Mutations in an antibody Fv against a Rhodobacterales phasin family protein

The surface that the binder covers on this phasin family protein from Rhodobacterales is almost entirely helical, with charged and polar side chains interspersed among nonpolar ones. All structures and effects described here are computed, by comparing predicted complexes, and none is measured.

Target sequence: MGRSKTDTGAGSATATTMAGGPEAMRAWQAVFSESTRFISDRLQQDLETQKAMLACKTPAELLQVQAEFYKTAMDQYAKEAAHLYELMSKATESSLKQAGTAFSRGYDDVPL

Starting Fv: VH: EVKLQESGPSLVKPSQTLSLTCSVTGDSPPFTPDSWIRQFPGNRLEYMGFVFHIHMAYYNPSLKSRISITRDTSKNQYYLDLNSVTTEDTAVYYCANYRNEYWGQGTTVTVSS VL: DIELTQSPATLSVTPGNSVSISCRASQSVILLLHLFNLFWYQQKSHESPRLLIKYATFYLSGIPSRFSGSGSGTDFTLSINSVETEDLAVYFCQQQINEQLTFGGGTKLEIK

Structure prediction before any mutation:
């Protein structure tokens, strides 16, 4: 049964041209997926913080919510930047290995 | 890495208060309201509630007047108090972060006379 | 309040075959456009639940590629291609809309 699997052909062709192979394409898809996940998480936390600020009854509570939000956001952005850098480095390495493998794979690996 | 660990009594008598502690160690979580989930015999999971920011708690309506979740940010500890327990509160209790990405090991609590 | 109905309750499969687990929500769990606040967990015996998939379709690091999530609106599916013996577990869906987190009833996957 190849129902949903056959629908990826058009996207695969585009990604293959850019990334240079299936393994490299998967690595770059991981970068995109992680970025989307992070944005979704940040959006939800921003909305939750807005609700918390509206529920504050004193200026001191409001300042505390804002301080916790700011500290948490800064920490998350810093950690995400490092995480994305690592994913992008792996994706770049995969693309270079695909190119190098294509050049170094002579007929040593093929029986004819 | 964030590590969550539940602690508290394993046996509680009916009508008493169940009190559990969640300790958080490791990398400081970026934003983690502490939450509590329990699992009944037969595998059913029930989300109990969480604490968000300062003193903002959201509780499952089925537990509304019996539950209190609090935190001590200086100790990185979160607390569950469940009042007036019955044998139907027998379960494995987990602490977790709000988005449930990190779970503790769970602690089995039996309510029995 | 959003109810999640999982089916089947129990599923028995021979290693190497593929399975699908259904989760149906009583209301839409849409967060943004094509992004859904639906999550999948695996719980092996005597262990805590482990998050497999966020936002219906996004894999976490370290999750085997044989796991995939799909669906939209109110109907969601966890698929396991080429089931392995280590996949023996109970699987739960969860929604996280409006601070009203709820879990599905669980699906026990048995391996023969």
């Amino acid at each position: 049964m190849g129902r949903s699997k056959t629908d990826t052909g058009a996207g695969s062709a585009t990604a293959t041209t850019m990334a240079g192979g299936p393994e490299a394409m998967r690595a770059w898809q991981a970068v995109f997926s992680e970025s989307t996940r992070f944005i979704s998480d940040r959006l939800q936390q921003d909305l939750e913080t807005q609700k918390a600020m509206l529920a504050c009854k004193t200026p001191a509570e409001l300042l505390q919510v804002q301080a916790e939000f700011y500290k948490t956001a800064m920490d998350q952005y810093a950690k995400e930047a490092a995480h994305l850098y690592e994913l992008m480095s792996k994706a770049t390495e995969s693309s270079l290995k695909q190119a190098g493998t294509a050049f170094s794979r002579g007929y040593d690996d093929v029986p004819l | 890495e964030v590590k969550l660990q539940e602690s508290g009594p394993s046996l509680v008598k009916p009508s008493q208060t169940l009190s559990l502690t969640c300790s958080v160690t490791g990398d400081s979580p970026p934003f983690t309201p502490d939450s509590w989930i329990r699992q009944f015999p037969g595998n059913r999971l029930e989300y109990m509630g969480f604490v968000f920011h300062i003193h903002m708690a959201y509780y499952n309506p089925s537990l509304k007047s019996r539950i209190s979740i609090t935190r001590d940010t200086s100790k990185n500890q979160y607390y569950l108090d469940l009042n007036s327990v019955t044998t139907e509160d027998t379960a494995v209790y987990y602490c977790a972060n709000y988005r449930n990405e990190y779970w503790g090991q769970g602690t089995t609590v039996t309510v029995s006379s | 309040d959003i109810e999640l109905t999982q089916s089947p309750a129990t599923l028995s499969v021979t290693p190497g075959n593929s399975v699908s687990i259904s989760c149906r929500a009583s209301q839409s769990v849409i967060l943004l456009l094509h992004l859904f606040n639906l999550f999948w967990y695996q719980q092996k015996s005597h262990e805590s639940p482990r998050l497999l998939i966020k936002y219906a379709t996004f894999y976490l690091s370290g999750i085997p590629s044989r796991f995939s999530g799909s669906g939209s609106g109110t109907d969601f599916t966890l698929s396991i291609n080429s089931v392995e013996t280590e996949d023996l577990a109970v699987y739960f869906c969860q929604q996280q809309i409006n601070e009203q987190l709820t879990f599905g009833g669980g699906t026990k996957l048995e391996i023969k």

The prefixes H: and L: mark the binder's heavy and light chains, and residues without a prefix belong to the target. Numbering is sequential along each chain rather than following an antibody scheme. Each mutant is built on and compared with the current lead. At first this is the starting Fv, which cannot be placed on the target with confidence.

(1) H:p.Pro30Leu in CDR-H1, with L:p.Leu31Val in CDR-L1, is predicted to leave binding about the same. One mutation frees the backbone from a proline ring and the other shortens a nonpolar side chain. The binding geometry stays uncertain, and neither is kept.

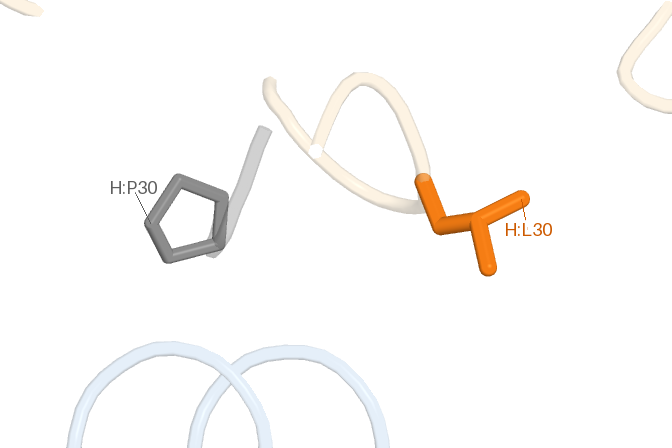
H:p.Pro30Leu, with the old binder laid onto the new pose and no target residue near enough to draw; in the close-ups, old side chains are gray, new ones orange and target residues blue. Only one of the repeated predictions is pictured each time, with dashes for its possible hydrogen bonds; a bond that most other predictions lack is treated as absent in the text.

(2) Combining H:p.Tyr98Asn in CDR-H3 with L:p.Tyr55Asp in CDR-L2 is predicted to diminish binding. Two aromatic rings give way to small polar groups, one of them charged. Without a reliable pose, the loss cannot be traced to a contact, and the starting Fv remains the current lead.

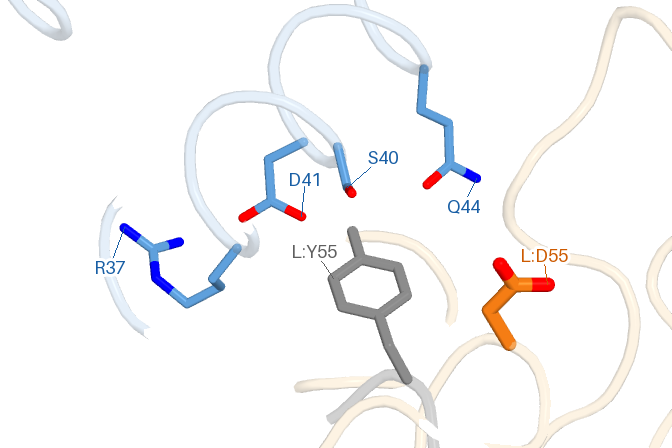
L:p.Tyr55Asp, shown with target Arg37, Ser40, Asp41 and Gln44.

(3) The mutant carrying H:p.Phe52Tyr in CDR-H2 and L:p.Leu32Asn in CDR-L1 shows no clear change in predicted binding. Both positions become more polar, but the Fv still has no well-defined placement, and the pair is dropped.

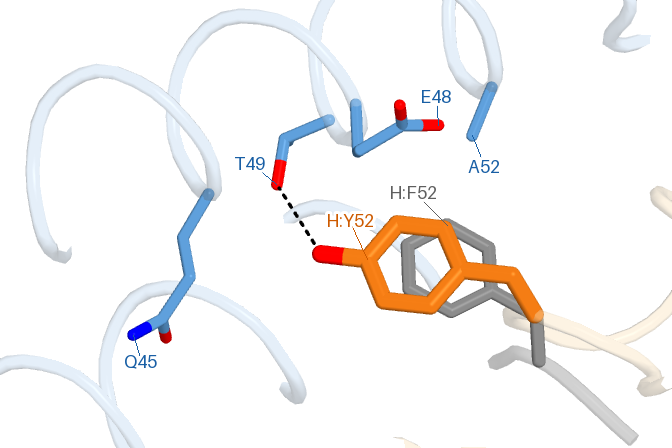
H:p.Phe52Tyr, shown with target Gln45, Glu48, Thr49 and Ala52.

(4) H:p.Pro30His and L:p.Leu32Phe together are predicted to be roughly neutral. Adding aromatic rings to CDR-H1 and CDR-L1 does not settle the pose, so the current lead is unchanged.

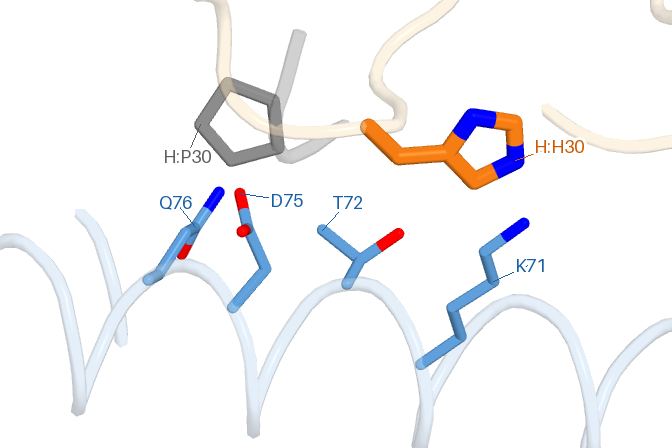
H:p.Pro30His, shown with target Lys71, Thr72, Asp75 and Gln76.

(5) H:p.Phe31Trp in CDR-H1, paired with L:p.Tyr55Phe, is predicted to destabilize the complex. The first enlarges a ring and the second removes a hydroxyl capable of hydrogen bonding. No dependable contacts show which matters, and both are discarded.

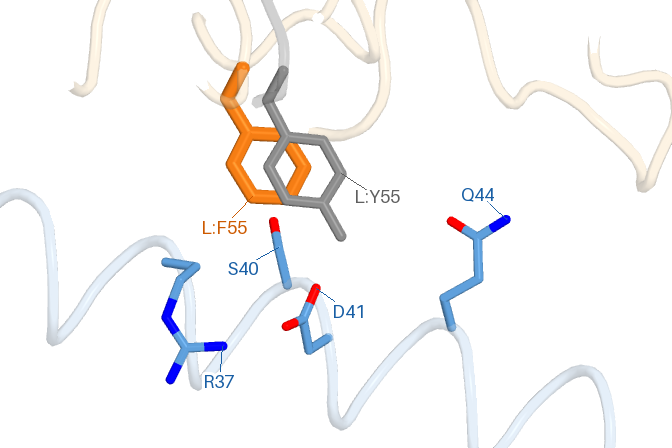
L:p.Tyr55Phe, shown with target Arg37, Ser40, Asp41 and Gln44.

(6) With H:p.Phe31Tyr and H:p.Tyr98Asn, predicted binding is essentially unchanged. CDR-H1 gains a hydroxyl and CDR-H3 loses a ring, but the pose remains unresolved and the mutant is not retained.

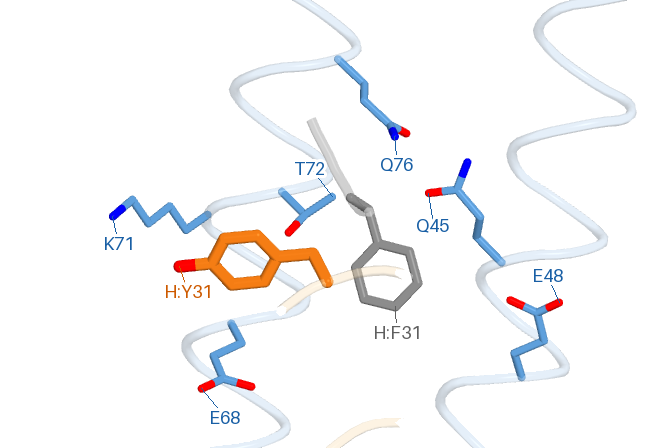
H:p.Phe31Tyr, shown with target Gln45, Glu48, Glu68, Lys71, Thr72 and Gln76.

(7) H:p.Asp27Thr in CDR-H1 and H:p.Arg99Gln in CDR-H3 are jointly predicted to diminish binding. They remove a negative and a positive charge, respectively. The placement is too uncertain to explain the result, and the starting Fv stays in place.

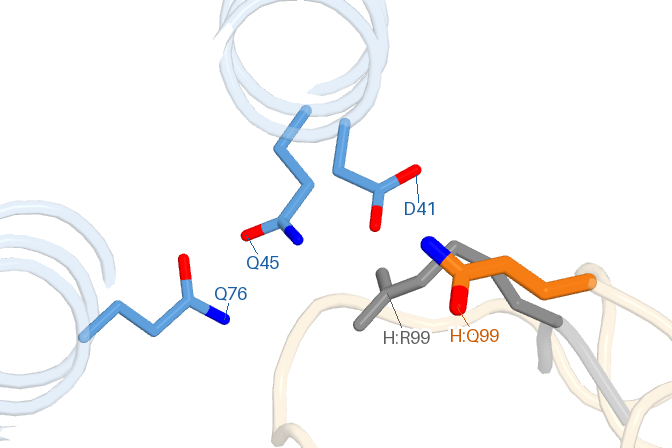
H:p.Arg99Gln, shown with target Asp41, Gln45 and Gln76.

(8) H:p.Ile54Ala in CDR-H2, combined with H:p.Tyr98Asn, is predicted to stabilize the complex. The Fv now adopts a credible pose, in which the backbone of H:Ala54 hydrogen bonds to Glu68 and H:Asn98 just grazes Gln76. Trimming the branched isoleucine may let the loop backbone approach the helix. H:p.Tyr98Asn brings no gain with its partners in mutants 2 and 6, but neither mutation is tested alone, so the credit belongs to the pair. This mutant becomes the current lead.

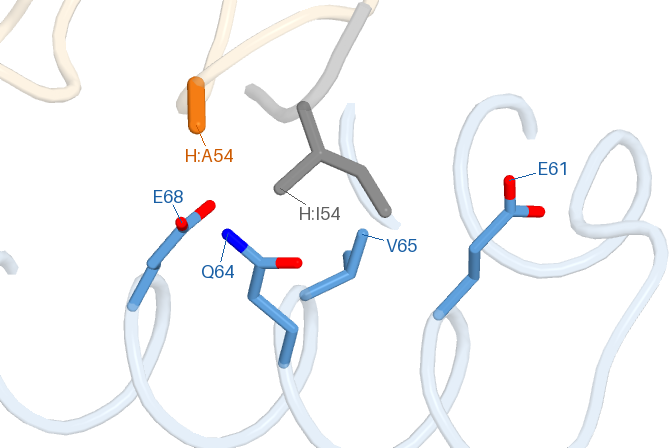
H:p.Ile54Ala, shown with target Glu61, Gln64, Val65 and Glu68.

(9) Introducing H:p.Pro30Thr with H:p.Met56Tyr in CDR-H2 is predicted to boost binding. H:Met56 rests against Ala52, whereas the tyrosine covers both Ala52 and Lys51, plausibly because a flat ring suits an alanine methyl group and the hydrocarbon stem of a lysine. H:Thr30 brushes Glu68, where the proline makes no consistent contact. Elsewhere, H:Phe31 gains packing against Gln45 and H:Pro33 against Glu48, while H:Glu101 loses an unfavorable approach to the like-charged Asp41. Both mutations are carried forward.

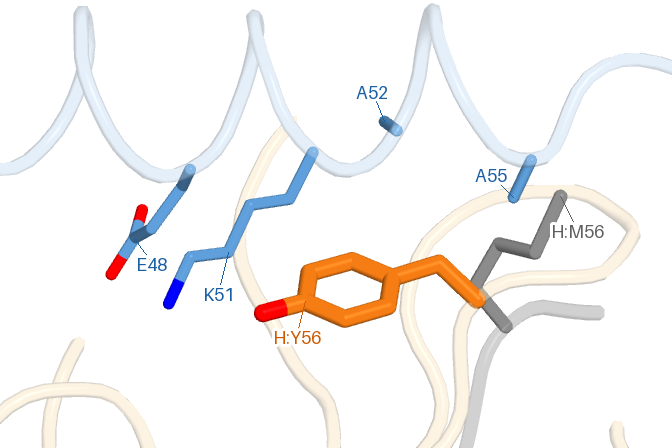
H:p.Met56Tyr, with the old binder laid onto the new pose, shown with target Glu48, Lys51, Ala52 and Ala55.

(10) H:p.Phe31Lys with H:p.Tyr56Glu is predicted to destabilize the complex severely. In the current lead, H:Phe31 lies against Gln45, Thr49, Val65, Glu68, Phe69 and Thr72, and H:Tyr56 against Lys51 and Ala52. The mutant no longer has a trustworthy pose. Although the new charges could in principle pair with Glu68 and Lys51, they apparently cannot replace the packing of the rings. The current lead stands.

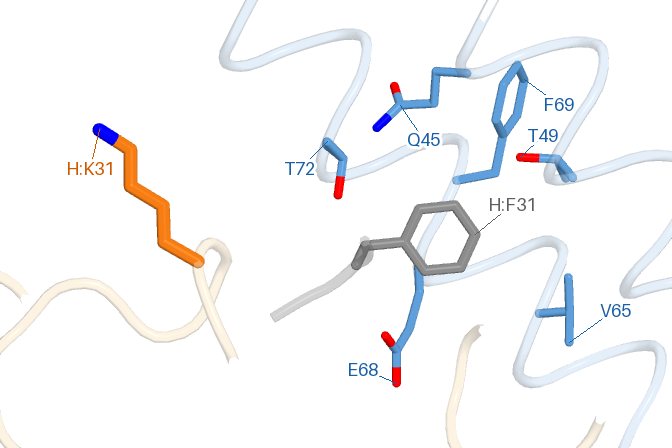
H:p.Phe31Lys, with the mutant laid onto the earlier design's pose, shown with target Gln45, Thr49, Val65, Glu68, Phe69 and Thr72.

(11) The pairing of H:p.Phe31Tyr with H:p.His53Tyr in CDR-H2 is predicted to diminish binding. H:Tyr31 keeps Gln45 and Thr72 and reaches Gln76, but loses Thr49, Val65, Glu68 and Phe69. H:Tyr53 contacts Ala52, Val65 and Glu68, where the histidine contacts Gln64 and Val65, and H:His55 gains a hydrogen bond to the Ala52 backbone. These additions seem not to offset the departure of H:Tyr31 from the nonpolar patch, perhaps caused by crowding between the new rings. Neither mutation is kept.

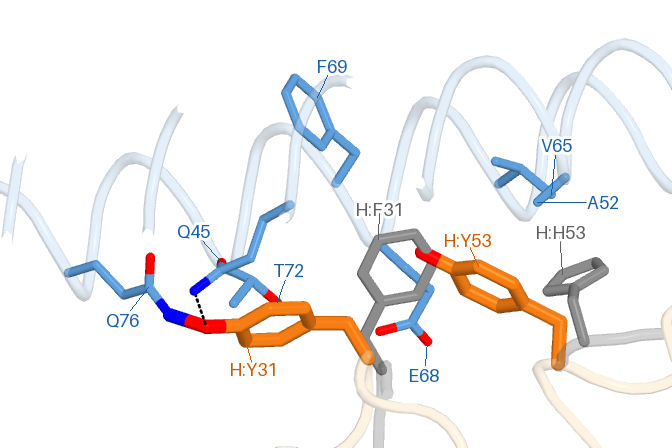
H:p.Phe31Tyr and H:p.His53Tyr, shown with target Gln45, Ala52, Val65, Glu68, Phe69, Thr72 and Gln76.

(12) H:p.His53Phe, together with L:p.Leu35Val in CDR-L1, is predicted to boost binding. H:Phe53 preserves the histidine's packing against Gln64 and Val65 and extends it to Glu68. L:Val35, like the leucine before it, only skims Thr36 and Ser40, while L:Leu31 gains contact with Gln44. Slightly broader packing by both chains may account for the gain, and the pair enters the current lead.

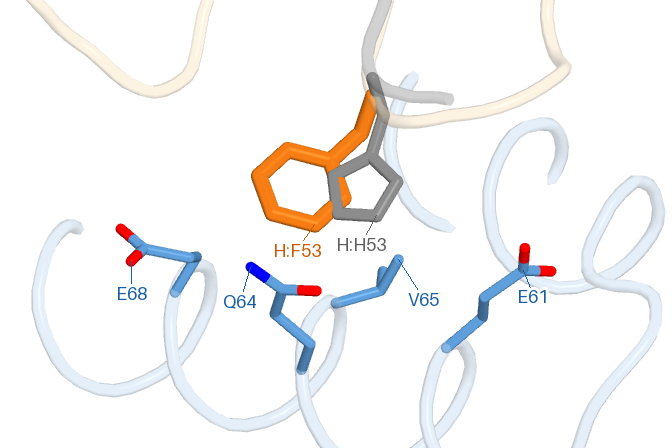
H:p.His53Phe, shown with target Glu61, Gln64, Val65 and Glu68.

(13) For H:p.Tyr56Lys with L:p.Asn98Asp in CDR-L3, the prediction is sharply diminished binding. H:Lys56 gives up the tyrosine's hold on Lys51 and Ala52 and makes only glancing contact with Ala55. L:Asp98 forms no salt bridge and loses even the asparagine's faint contact with Lys51. H:Phe31 also leaves Val65, and H:His55 leaves Ala55 and Lys57. Since both an acid and a base at H:56 accompany large losses, the missing ring is a likelier common cause than the sign of the charge. The mutant is set aside.

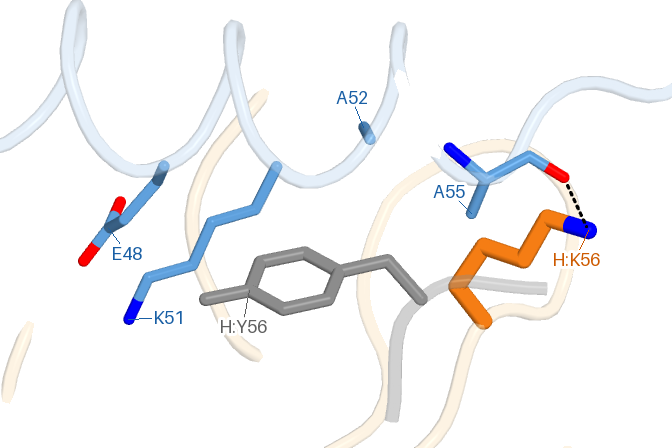
H:p.Tyr56Lys, shown with target Glu48, Lys51, Ala52 and Ala55.

(14) H:p.Tyr56Ala plus L:p.Leu31Thr is predicted to destabilize the complex greatly. The tyrosine's packing on Lys51 and Ala52 and the leucine's on Ser40, Leu43 and Gln44 give way to an indeterminate pose. Both replacements offer less nonpolar surface. The result again suggests a need for bulk at H:56, although the light-chain mutation may contribute, and neither is retained.

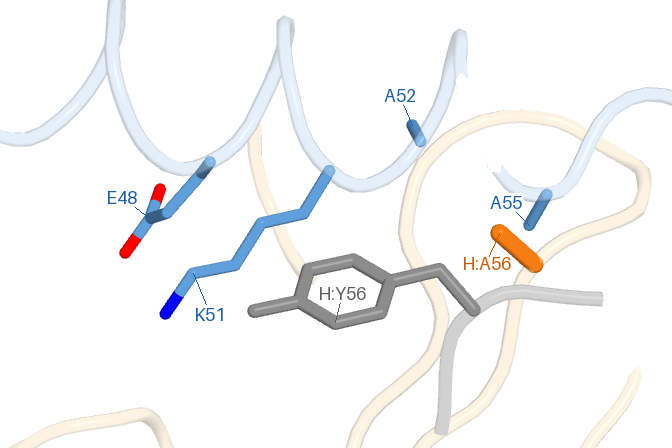
H:p.Tyr56Ala, shown with target Glu48, Lys51, Ala52 and Ala55.

(15) H:p.Phe31Tyr with H:p.His55Arg in CDR-H2 has no appreciable predicted effect on binding. H:Tyr31 loses the packing on Val65 and a backbone hydrogen bond to Gln45, but keeps the other contacts and hydrogen bonds to Thr49. Tyrosine can therefore occupy this patch, which suggests that the loss in mutant 11 depends on its context. H:Arg55 still rests on Ala55 and Lys57, and replaces the histidine's hydrogen bond to Glu61 with a salt bridge and packing. The exchanges appear to balance, and the current lead is kept.

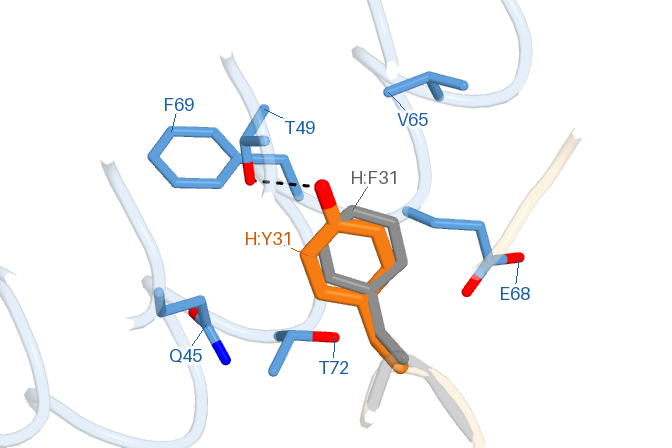
H:p.Phe31Tyr, shown with target Gln45, Thr49, Val65, Glu68, Phe69 and Thr72.

(16) H:p.Phe53Thr and H:p.Arg99His together are predicted to stabilize the complex. H:Thr53 sits against Ala52 in place of the phenylalanine's Gln64, Val65 and Glu68. H:Arg99 packs on Gln44 and forms a salt bridge with Glu48, whereas H:His99 both hydrogen bonds to Glu48 and packs against it. H:Phe31 loses its packing on Gln45. The contacts do not readily explain the gain, though smaller side chains may seat the loops more comfortably. Both mutations are adopted.

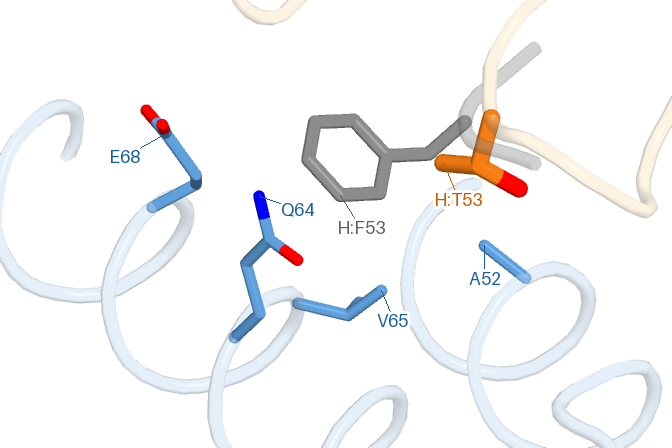
H:p.Phe53Thr, shown with target Ala52, Gln64, Val65 and Glu68.

Mutant 16 is the best design overall. It differs from the start by H:p.Pro30Thr, H:p.His53Thr, H:p.Ile54Ala, H:p.Met56Tyr, H:p.Tyr98Asn, H:p.Arg99His and L:p.Leu35Val. It is predicted to bind far better than the starting Fv, although confidence in its modelled interface is only moderate.

Final Fv: VH: EVKLQESGPSLVKPSQTLSLTCSVTGDSPTFTPDSWIRQFPGNRLEYMGFVFTAHYAYYNPSLKSRISITRDTSKNQYYLDLNSVTTEDTAVYYCANNHNEYWGQGTTVTVSS VL: DIELTQSPATLSVTPGNSVSISCRASQSVILLLHVFNLFWYQQKSHESPRLLIKYATFYLSGIPSRFSGSGSGTDFTLSINSVETEDLAVYFCQQQINEQLTFGGGTKLEIK

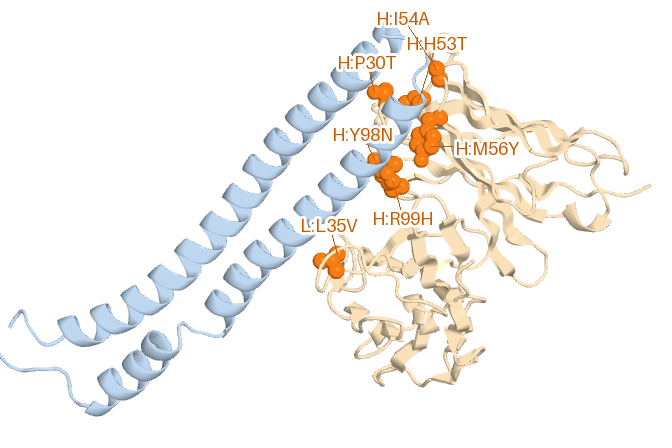
The whole final complex, with the target in pale blue, the binder in pale orange and the side chains that differ from the start as orange spheres.

For this target, the predictions favor aromatic packing at two heavy-chain positions: phenylalanine at H:31, against Thr49, Val65, Glu68, Phe69 and Thr72, and tyrosine at H:56, across Lys51 and Ala52. Tyrosine at H:31 is tolerated in some contexts. H:Pro33, H:Phe52 and H:Thr53 add packing around Glu48 and Ala52, and a ring is not required at H:53. A small residue at H:54 accompanies the first credible pose. The target's acids suit hydrogen-bond donors, with histidine at H:99 for Glu48 and histidine or arginine at H:55 for Glu61.

On the light chain, the modelled interface uses leucines at L:31 and L:32 against Leu43, and L:Phe58 against Ser33, Thr36 and Arg37. L:Tyr55 lies along Arg37, Ser40, Asp41 and Gln44 and hydrogen bonds to Asp41, while L:Asn37 hydrogen bonds to Gln44. L:Glu99 forms a salt bridge with Lys51, and the framework residue L:Lys54 forms one with Asp41, despite lying near the like-charged Arg37.

The predictions disfavor charged or very small residues at H:56, lysine at H:31, threonine at L:31 and replacement of L:Tyr55, although each is seen only alongside a second mutation. More generally, they argue against giving up a well-packed ring for the chance of a salt bridge.